# Designing a nanobody against an archaeal HEPN domain-containing protein

The target, a HEPN domain-containing protein from Archaea: MNEYLLEAREELKRLEHIIYVSLKYSRTVDILINALNRLVSVFDLIIEAFLEQAKEQSRLDALPKSPALRATRVMELYPDDAELQKYMTFYGFLKMVLKLPQLKREEYRRHVTLIVELDHCTAEIDIDNLVNCERFAKDFFTYAWKTIVGLPEED

The starting nanobody, numbered sequentially along its chain: QVQLVESGGGLVQAGGSLRLSCAASGYISDDNAMGWFRQAPGKEREGVAAMVLNEFLILYADSVKGRFTISRDKGKNTVYLQMDSLKPEDTATYYCAASSNSIGFDNFDHWGQGTQVTVSS

Computed backbone of the complex, before any changes:
Amino acid sequence: MNEYLLEAREELKRLEHIIYVSLKYSRTVDILINALNRLVSVFDLIIEAFLEQAKEQSRLDALPKSPALRATRVMELYPDDAELQKYMTFYGFLKMVLKLPQLKREEYRRHVTLIVELDHCTAEIDIDNLVNCERFAKDFFTYAWKTIVGLPEED
Amino acid sequence: QVQLVESGGGLVQAGGSLRLSCAASGYISDDNAMGWFRQAPGKEREGVAAMVLNEFLILYADSVKGRFTISRDKGKNTVYLQMDSLKPEDTATYYCAASSNSIGFDNFDHWGQGTQVTVSS
Repeated sequence: MNEYLLEAREELKRLEHIIYVSLKYSRTVDILINALNRLVSVFDLIIEAFLEQAKEQSRLDALPKSPALRATRVMELYPDDAELQKYMTFYGFLKMVLKLPQLKREEYRRHVTLIVELDHCTAEIDIDNLVNCERFAKDFFTYAWKTIVGLPEED
Repeated sequence: QVQLVESGGGLVQAGGSLRLSCAASGYISDDNAMGWFRQAPGKEREGVAAMVLNEFLILYADSVKGRFTISRDKGKNTVYLQMDSLKPEDTATYYCAASSNSIGFDNFDHWGQGTQVTVSS
């Protein structure tokens, strides 16, 4: 049994609550940021699930100490997995966005937007973008569950 | 074998608006990244706006934020660039581009032929 996947499922439920409940009451950038941080937690747990499987398979001696090292190691252990590479690319970008300077636009309205300043551009994240992120995280969880717990015979 | 077809370019006076469209056809797997780039004579091509990671994030160059809006019609696999408050500095050839794994304005590997936008004083 992979306890990290069970925790990731619970984190997905908390993310869903932020998006579909908390944002109905308060359309603020702080809540958008809370949702993005919850997304990071979901990805961290799924990455640990892959590493725990690798450890059970004797492909990994010890879990790396930091989330960044874990993400790097999972990519090294599954080098031919294009689907996993897609999820890890998103994870890296998400963490970068959360570390950079942030601005707010249209707080308390349905088009509330988190604005993140990059070197030569800005990234914008609104509620619609966050809904798409949740869908992507659910897809990652489903992929991880099939890969770790119950593989389809063929697809 | 992705084909990208831009339309909507033209001549417009400063302060005016244009809407560019990019239709994607051919073998297109589910969405990755689509965006708009531009190149003025004597300058390097630069990113303008992009929808990356299946519309999880929208990027805008600092020079166009607040004036340009990128959007997508998923049903038609079409990406738009609404350009408002146009300035002579926006004069350039505008290119639609797509990528299977871009996370920014880098690594776009499918390009349209470009459409000219000219903004007069």

All structures and binding effects here are computed rather than observed.

## Round 1: L57→I + I58→V

With L57→I + I58→V in CDR2, the binder's predicted affinity rises. I57 keeps leucine's contacts with target F93 and I125 and adds A123. V58 preserves the backbone hydrogen bond to target E124, although binder E55 loses its bond to target N132. Both new residues are β-branched, which may suit pairing with the target's strand. This pair makes the new working design.

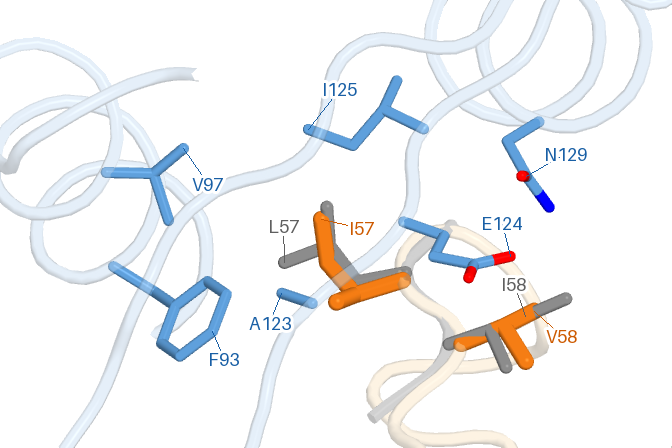
L57→I + I58→V near target F93, A123, E124 and I125, with old side chains gray, new ones orange and target residues blue. Here and below, any dashes link polar atoms that lie close in one sampled model; only those that persist from model to model count as bonds in the text.

## Round 2: I103→Y

I103→Y, in CDR3, is predicted to be strongly favorable. Isoleucine touches only target F93 in the working design, whereas tyrosine lies against T89, F90 and F93. A broad ring plausibly suits this aromatic helix face. Binder N101 also gains target T89, and binder E55 regains its bond to target N132, while binder L53 leaves target F93. Y103 joins the working design.

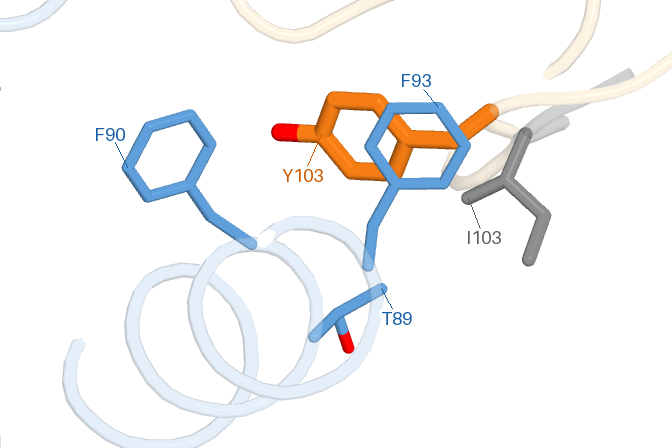
I103→Y beside target T89, F90 and F93.

## Round 3: N101→K + Y103→M

N101→K + Y103→M leaves the modelled binder much less potent. Binder N101 hydrogen-bonds to target T89, but lysine finds no lasting partner. M103 retains only T89 of tyrosine's partners. Binder L53 moves onto target F90 and F93, apparently without making up the loss. Either change could be responsible, and neither is kept.

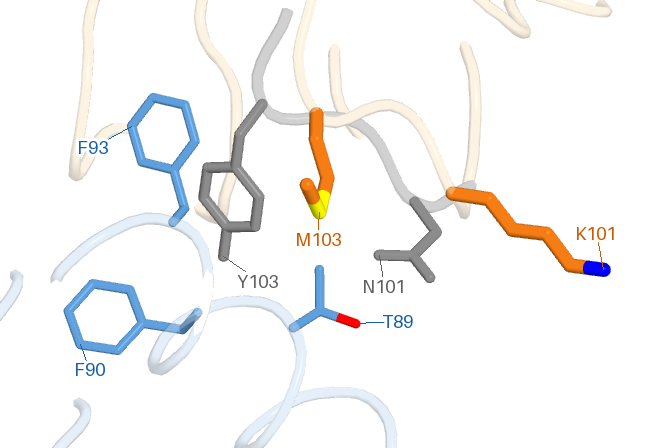
N101→K + Y103→M with target T89, F90 and F93.

## Round 4: L59→V + Y103→L

With L59→V + Y103→L, the predicted complex is far looser than the working design's. In CDR2, the shorter V59 trades target A123 for C121. L103 holds target F93 but gives up T89 and F90. Reduced coverage of the helix is a plausible cause, though the two effects cannot be separated. The working design stands.

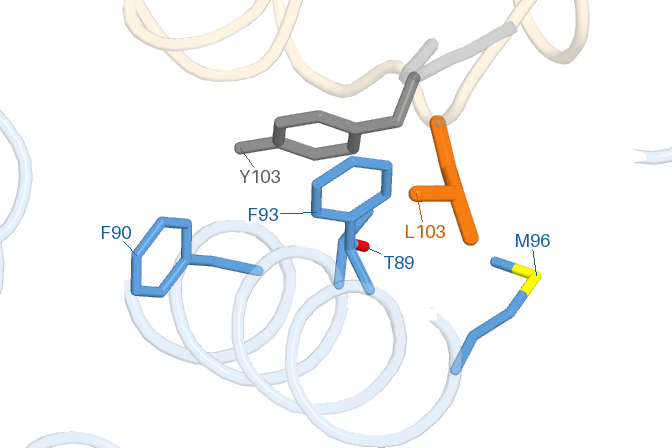
Y103→L near target T89, F90, F93 and M96.

## Round 5: N54→V + F56→Y + F105→W

Predicted affinity for N54→V + F56→Y + F105→W drops sharply. In the working design's CDR2, N54 makes a backbone hydrogen bond to target N132, and F56 rests against target F90, N132, C133 and F136. In CDR3, F105 touches target C121. The larger rings might crowd these sites, but the variant cannot be placed reliably on the target, so that remains a guess. It is discarded.

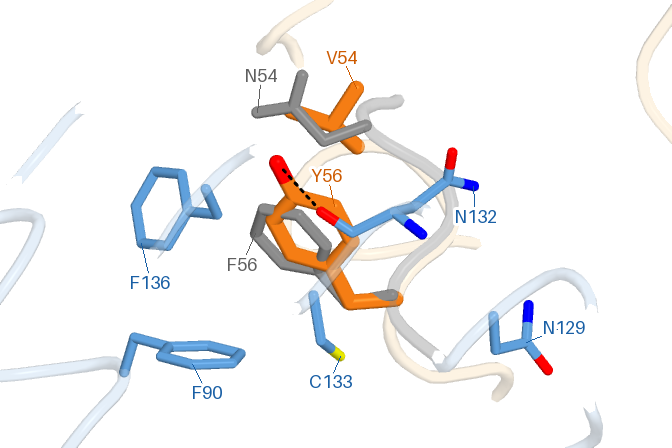
N54→V + F56→Y with target F90, N129, N132, C133 and F136.

## Round 6: N54→E + E55→Q + Y103→P

Should the binder carry N54→E + E55→Q + Y103→P, its affinity is expected to fall. E54 exchanges the backbone bond to target N132 for one to R135 and touches F136. Q55 keeps its backbone bonds and adds packing against target F90, N132, C133 and F136.

However, P103 contacts only target F93 and M96, binder F56 loses target F90 and N132, and the salt bridge from binder D31 to target K86 disappears. These losses seem to outweigh the gains, and nothing carries forward.

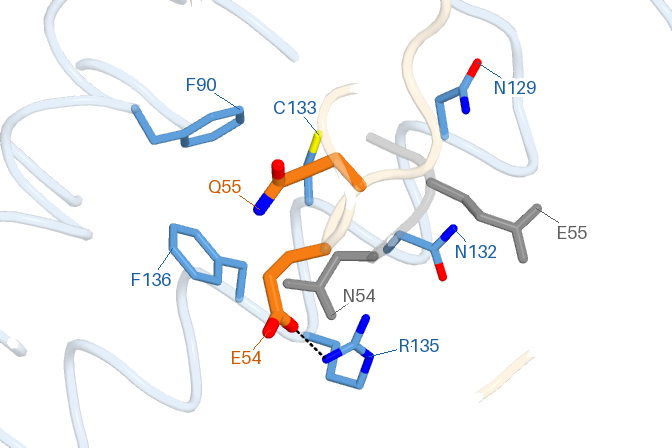
N54→E + E55→Q near target F90, N132, R135 and F136.

## Round 7: F56→G + N101→G + Y103→I

F56→G + N101→G + Y103→I is computed to be very unfavorable. G56 only grazes the target, G101 loses the hydrogen bond to target T89, and I103 misses target F90. Returning to isoleucine undoes the large gain of round 2 and could explain the result alone, so this says little about either glycine. The working design is unchanged.

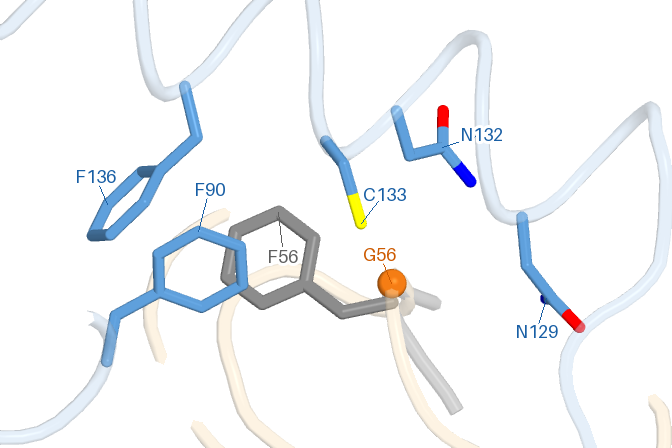
F56→G beside target F90, N132, C133 and F136.

## Round 8: D31→I + Y103→I + G104→F

D31→I + Y103→I + G104→F makes the binder far less potent by prediction. In CDR1, uncharged I31 cannot keep the salt bridge to target K86, and I103 merely brushes target F93. F104 reaches target F93, M96 and L118, where glycine had no steady contact, but binder F56 loses target N132 and F136. The added ring evidently does not compensate, and the changes are dropped.

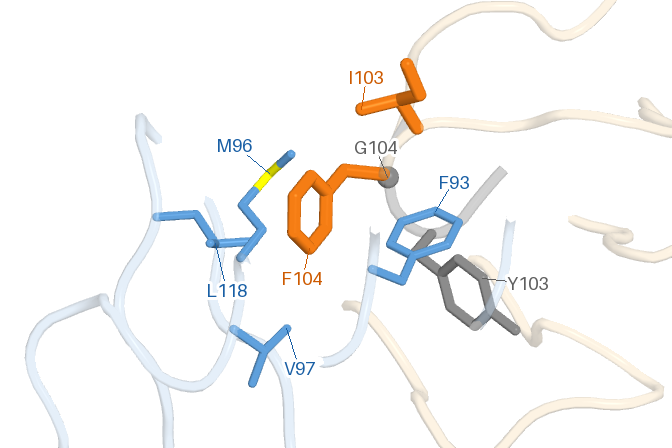
Y103→I + G104→F near target F93, M96 and L118, with the old binder laid onto the new pose.

## Round 9: F105→N + D106→S

The complex bearing F105→N + D106→S is predicted to be much looser than the working design's. No dependable binding arrangement emerges. Binder F105 had covered target C121, while binder D106 had no stable contact. Losing a hydrophobic ring is the simpler explanation, though D106 could help shape CDR3. Both original residues stay.

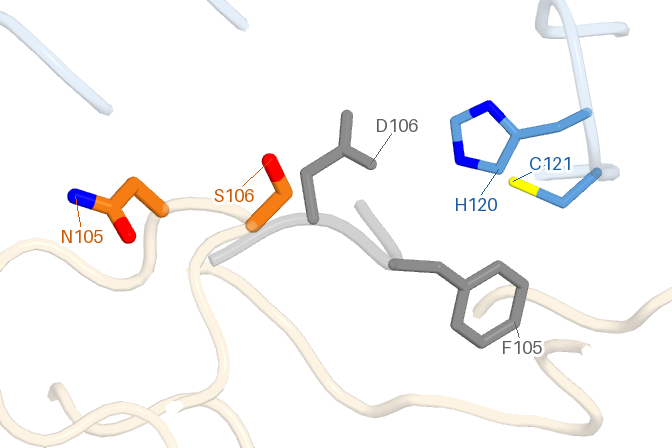
F105→N + D106→S near target H120 and C121, with the variant laid onto the earlier design's pose.

## Round 10: E55→Q + F56→G + N101→R

For E55→Q + F56→G + N101→R, predicted affinity goes up. Q55 keeps the backbone bonds to target N129 and N132 and now lies against F90 and C133, partly replacing the ring removed from binder position 56. A neutral amide probably tolerates this setting better than a charged glutamate. G56 makes a backbone bond to target N129.

R101 leaves target T89, hydrogen-bonds to the backbone of A82 and runs along Q85 and K86. Arginine's reach and forked hydrogen-bonding tip may allow what lysine did not achieve in round 3. No change earns the credit alone, and all three enter the working design.

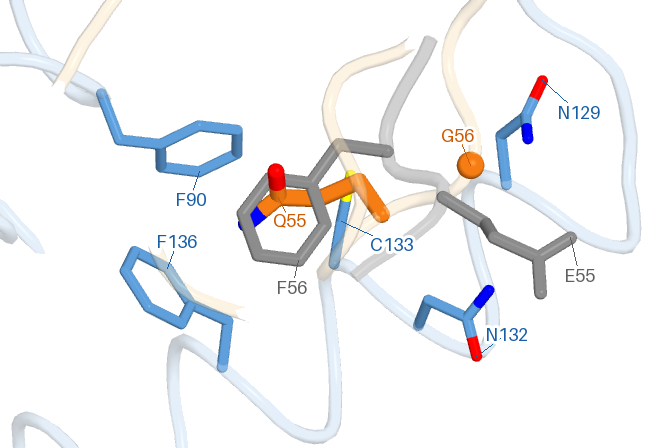
E55→Q + F56→G among target F90, N129, N132, C133 and F136.

## Round 11: Q55→H + Y103→W

If the binder carries Q55→H + Y103→W, its modelled affinity falls steeply. H55 still touches target F90 and C133, and contacts N132, but loses the backbone bond to it. W103 gives up target T89 and F90, lying against F93 and M96. A larger aromatic therefore need not cover the same patch. The pair is set aside.

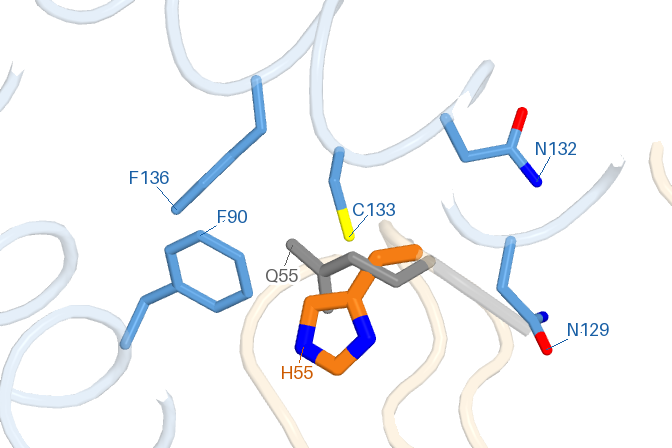
Q55→H beside target F90, N129, N132 and C133.

## Round 12: Y103→L

Y103→L alone is predicted to be unfavorable. Leucine touches target T89, F90 and F93, just as tyrosine does, so the contacts do not explain the decline. Tyrosine's flat ring may fit the phenylalanines more closely than a branched aliphatic chain can. Y103 stays.

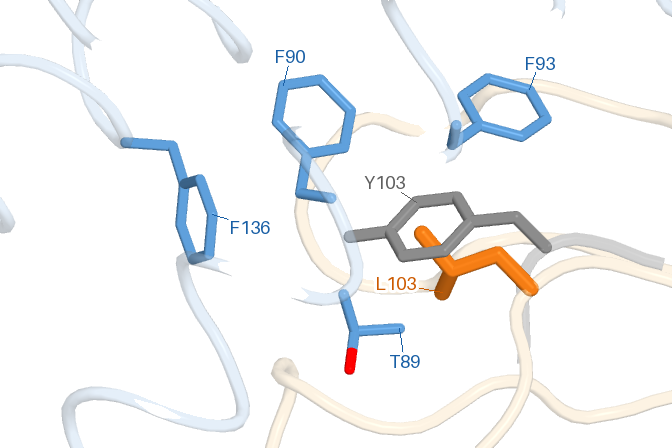
Y103→L beside target T89, F90, F93 and F136.

## Round 13: Q55→S + V58→Y + L59→Q

Q55→S + V58→Y + L59→Q is expected to render the binder much less potent. Serine shortens the side chain that reached target F90 and C133, tyrosine adds bulk where the binder pairs with target E124, and glutamine puts a polar group by target A123. Any of these could hurt, but the modelled placement is too uncertain to tell. None is retained.

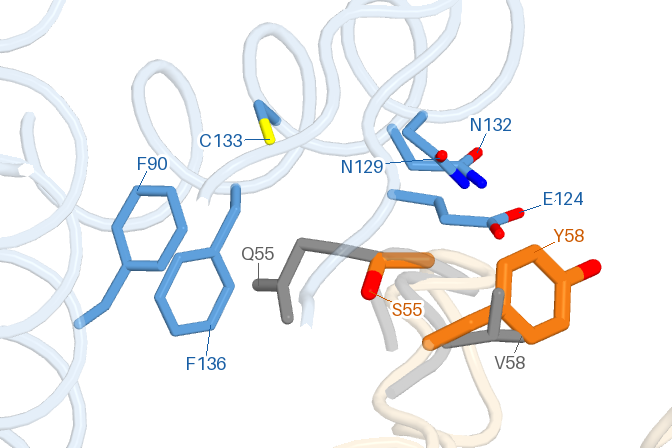
Q55→S + V58→Y near target F90, E124 and C133, with the variant laid onto the earlier design's pose.

## Round 14: N54→W + G56→I + L59→I

With N54→W + G56→I + L59→I, the computed complex is far looser than the working design's. Each new side chain touches more of the target: W54 adds K86 and T89, I56 meets F90, N132, C133 and F136, and I59 adds C121 and T122. Yet binder D31 loses its salt bridge to target K86, and binder Q55 loses target F90. The bulk may be displacing useful interactions. The working design remains.

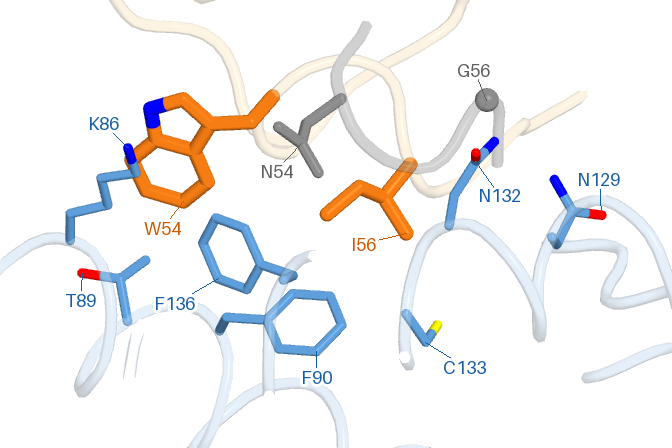
N54→W + G56→I near target K86, T89, F90, C133 and F136.

## Round 15: N54→D + R101→G + Y103→L

Predicted affinity for N54→D + R101→G + Y103→L goes down. D54 still touches target F136, and L103 keeps tyrosine's partners. G101 loses target A82, Q85 and K86, only skimming T89. Since Y103→L already gives a comparable decline in round 12, the cost of losing arginine is unclear. The variant is not adopted.

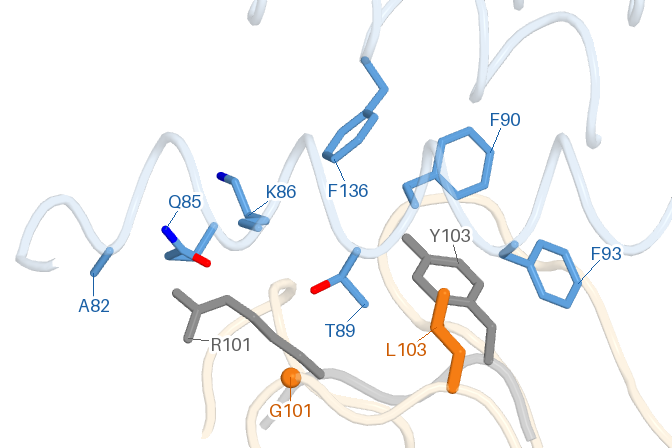
R101→G + Y103→L near target A82, Q85, K86, T89, F90 and F93.

## What the target wants from a binder

The best design comes from round 10 and carries E55→Q + F56→G + L57→I + I58→V + N101→R + I103→Y. Its modelled interface is confident, and its predicted binding is far stronger than the starting nanobody's.

Its sequence: QVQLVESGGGLVQAGGSLRLSCAASGYISDDNAMGWFRQAPGKEREGVAAMVLNQGIVLYADSVKGRFTISRDKGKNTVYLQMDSLKPEDTATYYCAASSRSYGFDNFDHWGQGTQVTVSS

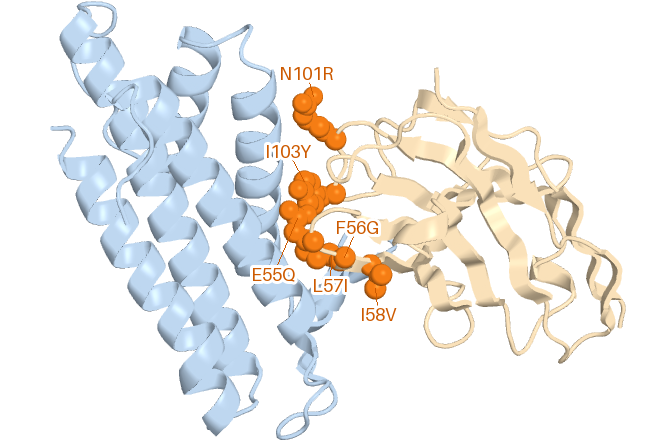
The final complex, with the target pale blue, the binder pale orange and side chains that differ from the start as orange spheres.

The predictions most clearly favor tyrosine at binder position 103, against target T89, F90 and F93. It beats isoleucine and leucine in single changes, and every combination replacing it fares worse.

Other preferences rest on grouped changes or persistent contacts. Along the target's H120–I125 stretch, the models favor backbone pairing through binder V58, Y60 and D62, supported by hydrophobic I57, L59 and F105. At the target's N129–F136 helix, they favor a neutral Q55 beside a small G56, both making backbone hydrogen bonds. Around target K86, they favor an acidic binder D31 for the salt bridge and a long R101 reaching the backbone of target A82.

The predictions argue against combinations that crowd binder positions 54–56, put polar side chains at 59 or 105, or break the salt bridge. Extra contacts appear to help little when they displace existing ones.